# Side-chain replacements in a minibinder against a GNAT family acetyltransferase

The target is an acetyltransferase (GNAT) family protein.

Target sequence: MTSEGFDWSDAPPSPEAYVALRAAAGLGPRTLEAARRALPAGLCTVTVHHGERLVAMGRVVGDGGCFVQIVDVAVEPACQGDGLGRAVVNRLIDWIETNLPACCHVSLVSSERAEPLYARVGFERCLGMDRYAGAARLSPVLE

Starting binder sequence: SDNLSVEELKKEGLRLKDAMEQLYNENKDKLESARQFNEYTLEEQLQFIFSQFDQAYSADDEKELREIVKVMELALGMMERAAQ

The two are predicted to dock like this:
């Protein structure tokens, strides 16, 4: 990894940068109100900046003892292919292994493209089920 | 904080919306194919952002306008870099 302006931090991003990065990376949309509630509630956040720009992130959320989930692993499209996603995941796994009881269940929802990365760090496929709180698919029109 | 008034934020948001739409329309295939995830298209994501802007605009909500205009600025920058 080059040191050419990539700064790593455990500080959460601003809600604005978070919403923008999720949208650019193609993750499901989130409102600013949802982001304001979510960002203070995480257990661990990794952010990567190039100068002032947020270019990658990842988070661990959950109860901190029995169940946690890796969420928000996202890399700005212009920075994809540089190994940032892998590096973010490795940082999250290091935090998990250092800070959580060995019995703590860790889950995530992977893209097909990212599955080999997660397999390298010990994840296995399981049967998962998901939905949105309000609807099966998010609408562009806010409630 | 940014010193823009509500009226200036509204104008800036409209300019950003037009710029984002134009960039998307001119680079549709490239911008859509560059993304790691595809459950929602970039077009759908932009409409979600624009809906939040439209709500803040209609409500004259200075705080929400300032924040959503910032989202639009950041998203436009990411789109511009991806289109290069």
């Amino acid at each position: 990894m080059t040191s050419e302006g990539f700064d790593w931090s455990d500080a959460p991003p601003s809600p604005e940068a978070y919403v923008a990065l999720r949208a650019a990376a193609g993750l499901g949309p989130r409102t600013l109100e949802a982001a304001r509630r979510a960002l203070p509630a995480g257990l661990c956040t990794v952010t990567v900046h190039h100068g002032e720009r947020l270019v990658a992130m990842g988070r661990v959320v959950g109860d901190g003892g029995c169940f946690v989930q890796i969420v928000d692993v996202a890399v700005e499209p212009a920075c994809q292919g540089d190994g940032l996603g892998r590096a973010v995941v490795n940082r999250l796994i290091d935090w998990i292994e250092t800070n959580l009881p060995a019995c703590c269940h860790v889950s995530l929802v992977s893209s097909e493209r990212a599955e080999p990365l997660y397999a390298r760090v010990g994840f296995e496929r399981c049967l998962g089920m998901d939905r949105y709180a309000g609807a099966a698919r998010l609408s562009p029109v806010l409630e | 904080s940014d010193n823009l008034s509500v009226e200036e934020l509204k104008k800036e948001g409209l300019r950003l919306k037009d710029a984002m739409e134009q960039l998307y329309n001119e680079n549709k295939d490239k911008l859509e194919s560059a993304r790691q995830f595809n459950e929602y298209t970039l077009e759908e994501q932009l409409q979600f952002i624009f809906s939040q802007f439209d709500q803040a605009y209609s409500a004259d909500d200075e705080k929400e306008l300032r924040e959503i205009v910032k989202v639009m600025e950041l998203a436009l920058g990411m789109m511009e870099r991806a289109a290069q």

Every structure and outcome described here is a computed prediction of the interface, and none is a laboratory measurement.

## Step 1: Glu39Tyr + Phe48Leu + Val71Met + Arg81Tyr

In the binder, loop residue Glu39 grazes target Tyr132 and Arg137, and Phe48, in the second helix, packs against target Pro29 to Thr31, Ser139, Pro140 and Leu142. In the third helix, Val71 contacts target Glu16, Val19, Ala20 and Leu32, and Arg81 pairs with target Glu76.

The combined change seems to hurt predicted binding badly, and the starting design remains the parent sequence. The variant cannot be placed reliably on the target, so its contacts are unknown and no single replacement can be blamed.

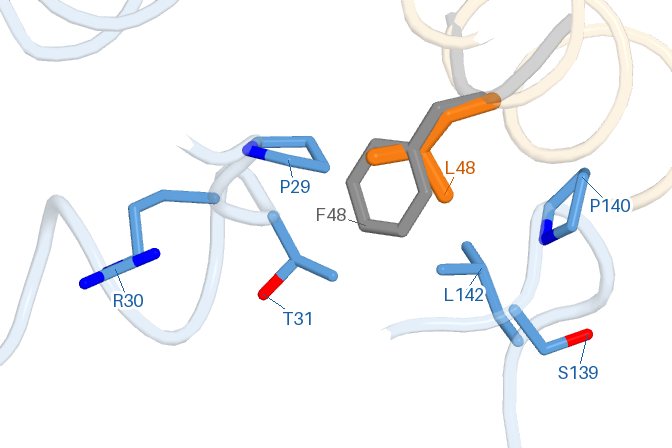
Phe48Leu, laid onto the parent's pose near target Pro29, Thr31 and Pro140, with the old side chain gray, the new one orange and target residues blue. These views use one predicted model apiece and draw its polar contacts as dashes; some don't hold up in repeat predictions, and the text doesn't count them.

## Step 2: Ala34Ser + Arg35Gln + Met78Leu + Arg81Ser

Binder Ala34 lightly touches target Pro77 and Gln80, and Arg35 rests on target Ala25. Met78 covers target Ala20, Leu21, Ala24 and Glu76, while Arg81 lies against target Arg53 and Glu76.

With these replacements, predicted binding weakens, and they are dropped. Gln35 gains a hydrogen bond to the backbone of target Ala24, but Leu78 trades target Leu21 for Arg53, and Ser81 makes only faint contact. Poorer packing along the third helix may contribute, although the effects cannot be separated.

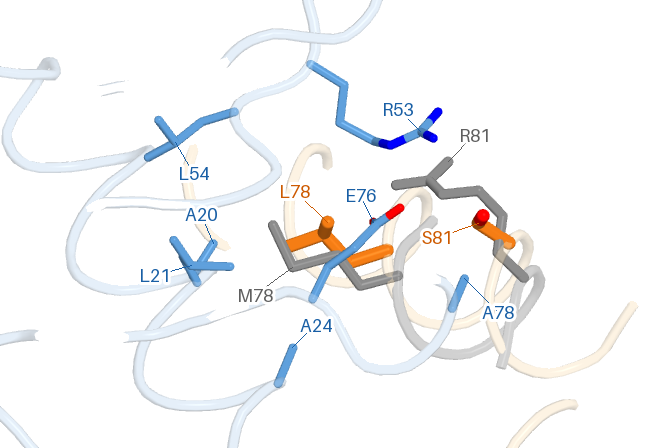
Met78Leu and Arg81Ser near target Ala20, Leu21, Ala24, Arg53 and Glu76.

## Step 3: Glu67Ile

Glu67, in the binder's third helix, forms a salt bridge with target Arg36 and packs against target Leu32 and the like-charged Glu16.

Should Glu67Ile be made, recognition of the target is predicted to deteriorate sharply, so the parent sequence stands. Isoleucine keeps both packing contacts but cannot pair with Arg36. The salt bridge apparently outweighs any relief from removing a negative charge beside Glu16.

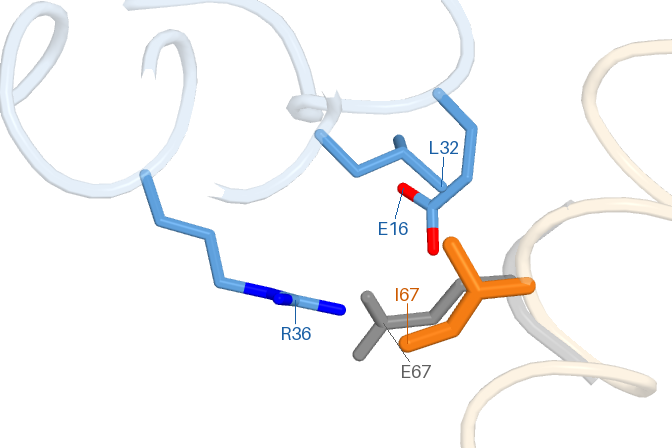
Glu67Ile among target Glu16, Leu32 and Arg36.

## Step 4: Glu67Asp

The same binder glutamate, lying between target Glu16, Leu32 and Arg36, is shortened by one methylene.

Carrying Glu67Asp, the binder is predicted to bind better than the parent sequence, and the replacement is carried forward. Aspartate retains the Arg36 salt bridge and the Glu16 contact but leaves Leu32. The shorter acid may hold its charge in place with less flexibility, though the contacts alone do not explain the gain.

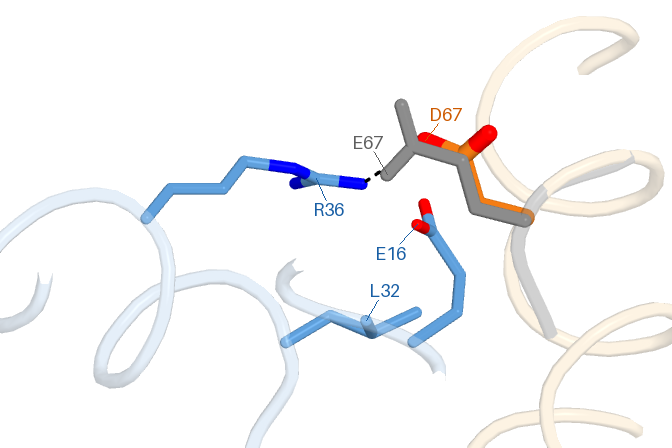
Glu67Asp with target Glu16, Leu32 and Arg36.

## Step 5: Phe37Tyr

Phe37, in the binder's loop, packs against target Ala25, Gly26, Leu27 and Ser111, and shares a main-chain hydrogen bond with Ala25.

With Phe37Tyr, the modelled binder holds the target about as firmly, and the parent sequence is unchanged. Tyrosine preserves these contacts and adds a hydrogen bond to the backbone of target Val73. The new bond may only repay the cost of taking the hydroxyl out of water.

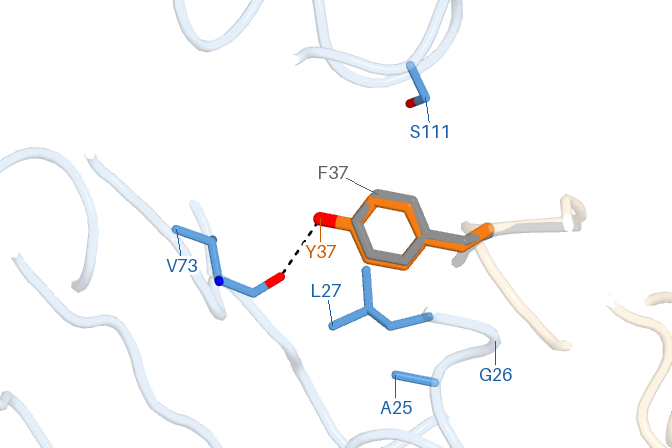
Phe37Tyr beside target Ala25, Gly26, Leu27, Val73 and Ser111.

## Step 6: Glu44Lys + Glu64Leu + Ala75His + Ala82Val

Binder Glu44 and Glu64 form salt bridges with target Arg137 and Arg36, respectively. Binder Ala75 brushes target Ala20, and Ala82 brushes target Pro77 and Ala78.

This variant is predicted to be a far weaker binder than the parent sequence and is discarded. No dependable bound structure emerges. Removing two acids that face arginines is a plausible cause, but crowding by histidine or valine cannot be excluded.

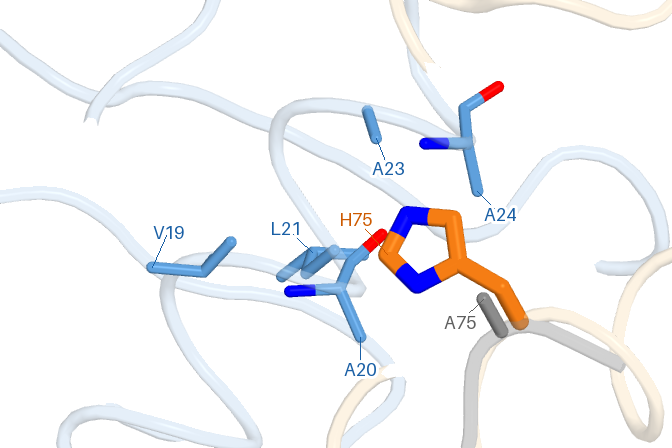
Ala75His, laid onto the parent's pose near target Val19, Ala20, Ala23 and Ala24.

## Step 7: Phe37Tyr + Gln45Asn + Gln47Glu + Asp54Lys

Binder Phe37 lies on target Ala25 to Leu27 and Ser111. In the second helix, Gln45 touches target Ala23 and Pro29 and hydrogen-bonds to the backbone of target Leu27. Gln47 rests on target Pro140, and Asp54 has no persistent partner.

The change seems to help predicted binding, and all four replacements enter the parent sequence. Tyr37 keeps target Leu27 and Ser111, Asn45 keeps Ala23 and the hydrogen bond, Glu47 stays on Pro140, and Lys54 remains unpaired. Binder Arg35, Glu39 and Tyr40 gain hydrogen bonds to target Arg113, Gly28 and Gly26, respectively, suggesting a better-seated loop. Phe37Tyr alone was neutral, so the gain probably needs at least one of the other replacements.

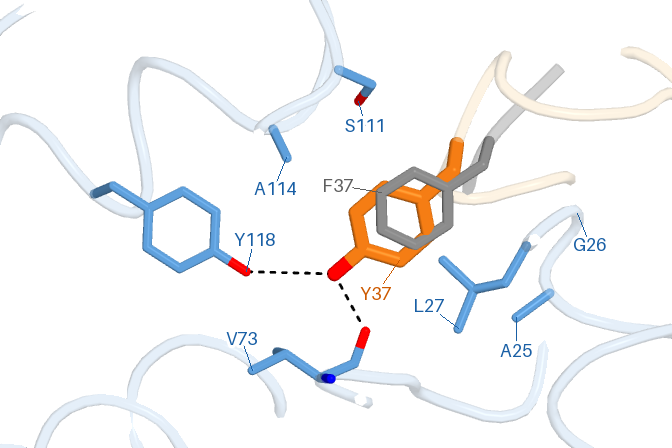
Phe37Tyr near target Ala25, Leu27, Val73, Ser111 and Tyr118.

## Step 8: Glu39Ala + Glu44Gln + Gln52Glu + Ala75Gly

Binder Glu39 and Gln52 hydrogen-bond to the backbones of target Gly28 and Leu32, respectively, and Gln52 also touches target Thr31. Glu44 pairs with target Arg137, and Ala75 skims target Ala20.

With this set, computed binding weakens, and the parent sequence is retained. Both hydrogen bonds and the salt bridge disappear, although Glu52 still touches Thr31. Glutamate lacks glutamine's hydrogen-bond donor, and glycine tends to destabilize helices, so several losses may add up.

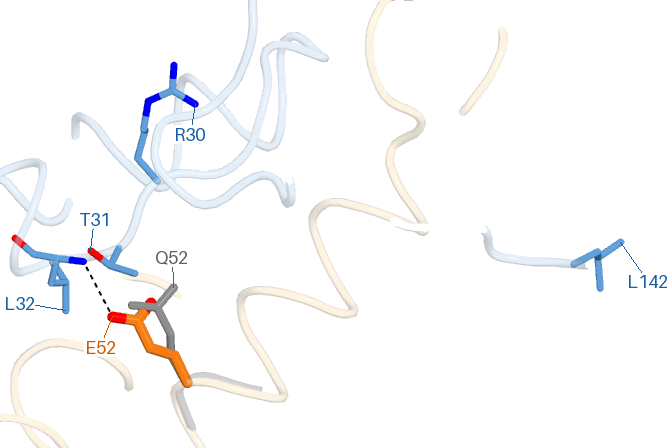
Gln52Glu beside target Arg30, Thr31, Leu32 and Leu142.

## Step 9: Asn38Pro

Asn38, in the binder's loop, makes only glancing contact with target Gly26 and Arg113.

Should Asn38Pro be made, recognition of the target is expected to improve, and the proline joins the parent sequence. Pro38 itself has no lasting contact, but its neighbours shift. Binder Ala34 now packs against target Pro77 and binder Gln36 against target Ala25 and Leu27, while binder Glu39, Tyr40 and Asn45 each lose a hydrogen bond to the target backbone. Proline restricts the main chain and may favor a loop shape that suits the target.

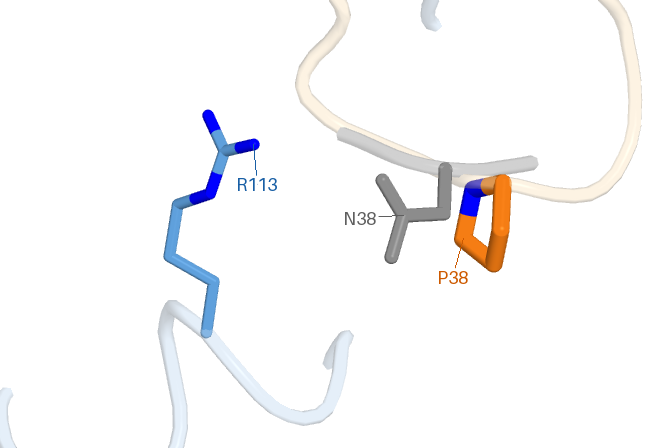
Asn38Pro with target Arg113.

## Step 10: Val71Ala

Binder Val71 sits against target Glu16, Val19, Ala20 and Leu32, a largely nonpolar helical surface.

Carrying Val71Ala, the binder is predicted to bind worse than the parent sequence, and valine stays. Alanine reaches only Glu16. Removing two methyl groups probably leaves the hydrophobic patch underfilled.

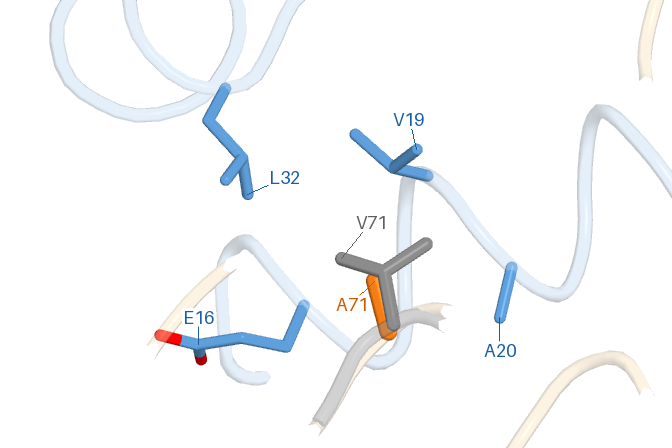
Val71Ala facing target Glu16, Val19, Ala20 and Leu32.

## Step 11: Arg81Ile

Arg81, near the binder's C-terminus, forms a salt bridge with target Glu76 but also packs against the positively charged target Arg53.

With Arg81Ile, the binder is expected to hold the target about as firmly, so arginine is kept. Isoleucine packs against target Arg53 and Ala78, and binder Met78 loses contact with Glu76. New packing and relief of charge repulsion may offset the lost salt bridge.

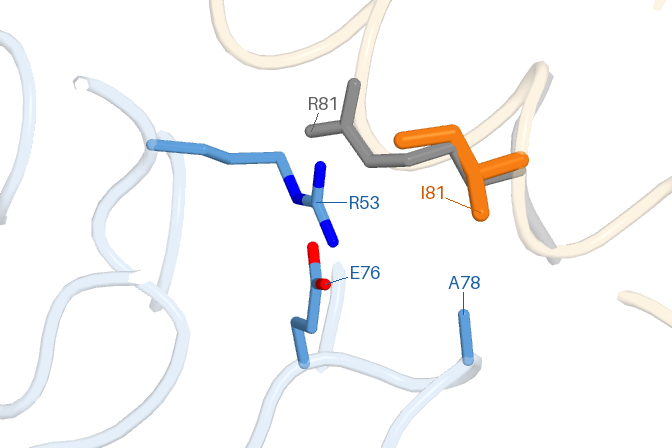
Arg81Ile among target Arg53, Glu76 and Ala78.

## Step 12: Phe48Trp

Binder Phe48 now lies against target Pro29, Ser139 and Pro140.

The Phe48Trp variant is predicted to bind much like the parent sequence and is not adopted. The larger ring also reaches target Thr31, Leu138 and Leu142. Nearby, binder Tyr40 and Asn45 gain interactions, while binder Glu39 loses target Tyr132 and Tyr40 loses target Arg137. These exchanges may cancel, leaving room for either aromatic residue.

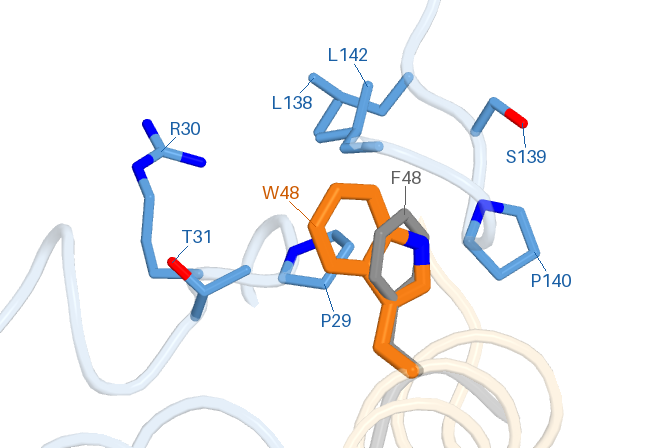
Phe48Trp against target Pro29, Thr31, Leu138, Ser139, Pro140 and Leu142.

## Step 13: Arg35Glu + Glu47Gln + Ile68Thr + Leu74Glu

Binder Arg35 touches target Gly26 and hydrogen-bonds through its main chain to target Arg113, while Glu47 just reaches target Pro140. Ile68 packs against target Leu32, and Leu74 against target Glu16 and Ala17.

The change seems to hurt predicted binding and is not kept. Glu35 packs against Arg113 without the hydrogen bond, and Gln47 rests on Pro140. Thr68 largely withdraws from Leu32, and Glu74 retains only Ala17. Making two hydrophobic positions polar, with a new acid near target Glu16, is a possible cause, but binder Ala34 and Gln36 also lose interactions.

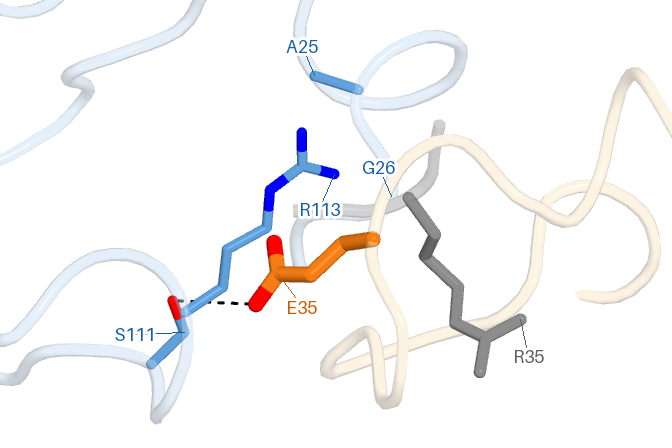
Arg35Glu near target Ala25, Gly26, Ser111 and Arg113.

## Step 14: Asn45Ile

Binder Asn45 now packs against target Ala23 and Gly28 and hydrogen-bonds to the Gly28 backbone.

With Asn45Ile, predicted binding weakens greatly, and asparagine is retained. Isoleucine touches target Ala23 and Gly26 but offers no side-chain hydrogen bond. Binder Tyr37 also loses its main-chain bond to Gly26. The exposed backbone of this target loop appears to need a polar partner, which asparagine and glutamine both supply.

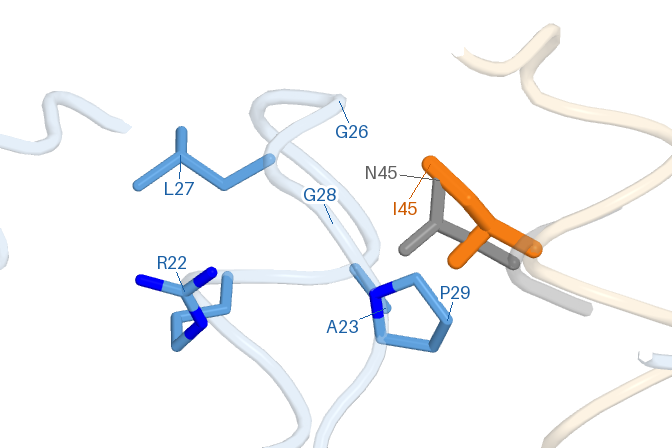
Asn45Ile beside target Ala23, Gly26, Leu27, Gly28 and Pro29.

## Step 15: Tyr40Met + Glu44Arg + Gln55Met + Val71Ile

Binder Tyr40 spans target Gly28, Pro29, Tyr132, Arg137 and Leu138, hydrogen-bonding to the Leu138 backbone. Glu44 pairs with target Arg137, Gln55 grazes target Val141, and Val71 covers the patch around target Val19.

Should these replacements be made, recognition of the target is predicted to deteriorate, so the parent sequence stands. Met40 touches only target Gly26 to Gly28, Arg44 and Met55 find no stable partner, and Ile71 keeps valine's contacts. Losing hold of the target's Arg137 and Leu138 is the likeliest explanation, though no replacement is tested alone.

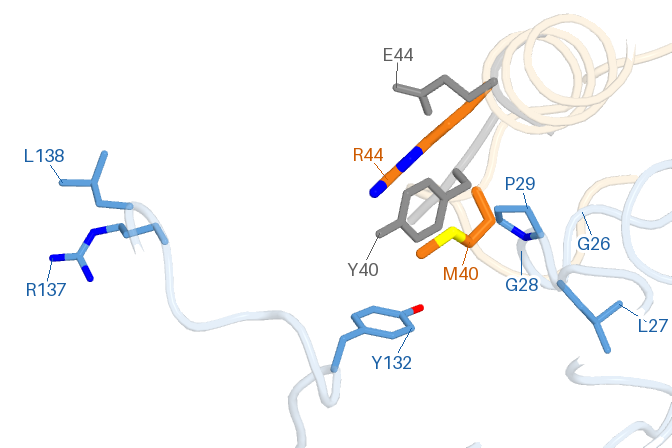
Tyr40Met and Glu44Arg near target Gly26 to Pro29, Tyr132, Arg137 and Leu138.

## Step 16: Glu64Arg

Binder Glu64 forms a salt bridge with target Arg36, the partner it shares with binder Asp67.

Carrying Glu64Arg, the binder is predicted to bind far worse than the parent sequence, and the replacement is rejected. Arg64 makes no sustained contact, and in the loop binder Gln36 loses its interactions with target Ala25 and Val73. The reversal probably turns attraction to target Arg36 into repulsion, at a site where binder Lys63 already places a positive charge.

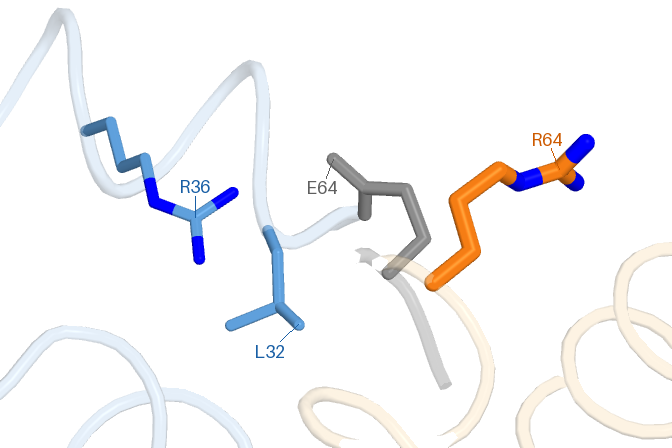
Glu64Arg with target Leu32 and Arg36.

## Step 17: Tyr37Ser

Binder Tyr37 packs against target Leu27, Ser110 and Ser111. It hydrogen-bonds to the backbone of target Val109 and, through its own main chain, to that of target Gly26.

With Tyr37Ser, the modelled binder holds the target about as firmly, and tyrosine is kept. Serine preserves only the Gly26 bond and the Leu27 contact. The main chain may matter more here than the ring, consistent with the similar results for phenylalanine and tyrosine.

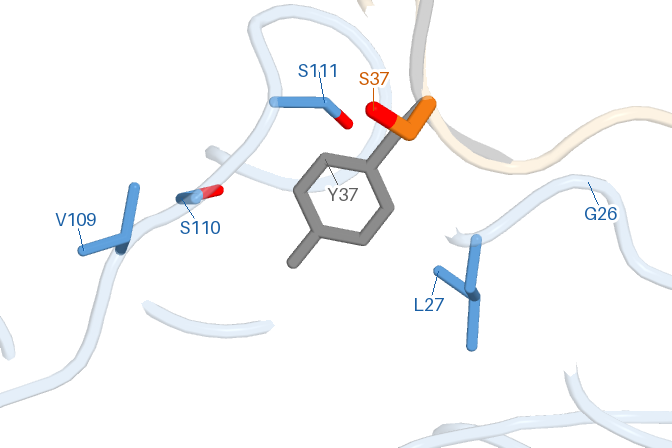
Tyr37Ser near target Gly26, Leu27, Val109, Ser110 and Ser111.

## The final design and what the target favors

The best design is the one reached in step 9, carrying Phe37Tyr + Asn38Pro + Gln45Asn + Gln47Glu + Asp54Lys + Glu67Asp. It is predicted to bind far better than the starting design, and its interface is modelled with confidence.

Final binder sequence: SDNLSVEELKKEGLRLKDAMEQLYNENKDKLESARQYPEYTLEENLEFIFSQFKQAYSADDEKELRDIVKVMELALGMMERAAQ

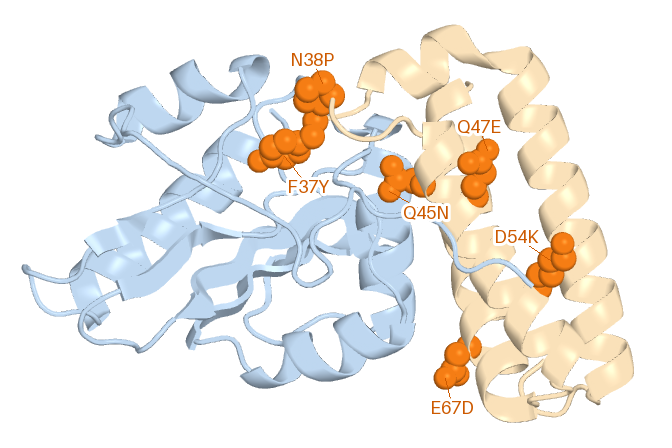
The final complex, with the target pale blue, the binder pale orange and side chains that differ from the start shown as orange spheres.

The predictions favor acids at binder positions 64 and 67, facing target Arg36, with aspartate preferred at 67. They also favor a hydrogen-bonding amide at binder 45 against the backbone around target Gly28, a hydrophobic side chain larger than alanine at binder 71, and proline at binder 38, where it probably shapes the loop.

Evidence from combined replacements is less direct. It supports keeping binder Tyr40 and Glu44 near target Arg137, binder Gln52 at the backbone of target Leu32, and the nonpolar binder residues Ile68, Leu74 and Met78 against the target's helices. Binder position 37 accepts aromatic residues or serine, 48 accepts phenylalanine or tryptophan, and 81 accepts arginine or isoleucine, so extra contacts there need not improve predicted binding.

The changes the models most clearly disfavor are removing or reversing a negative charge opposite target Arg36, putting a hydrophobic residue in place of the amide at binder 45, and shrinking the side chain at binder 71.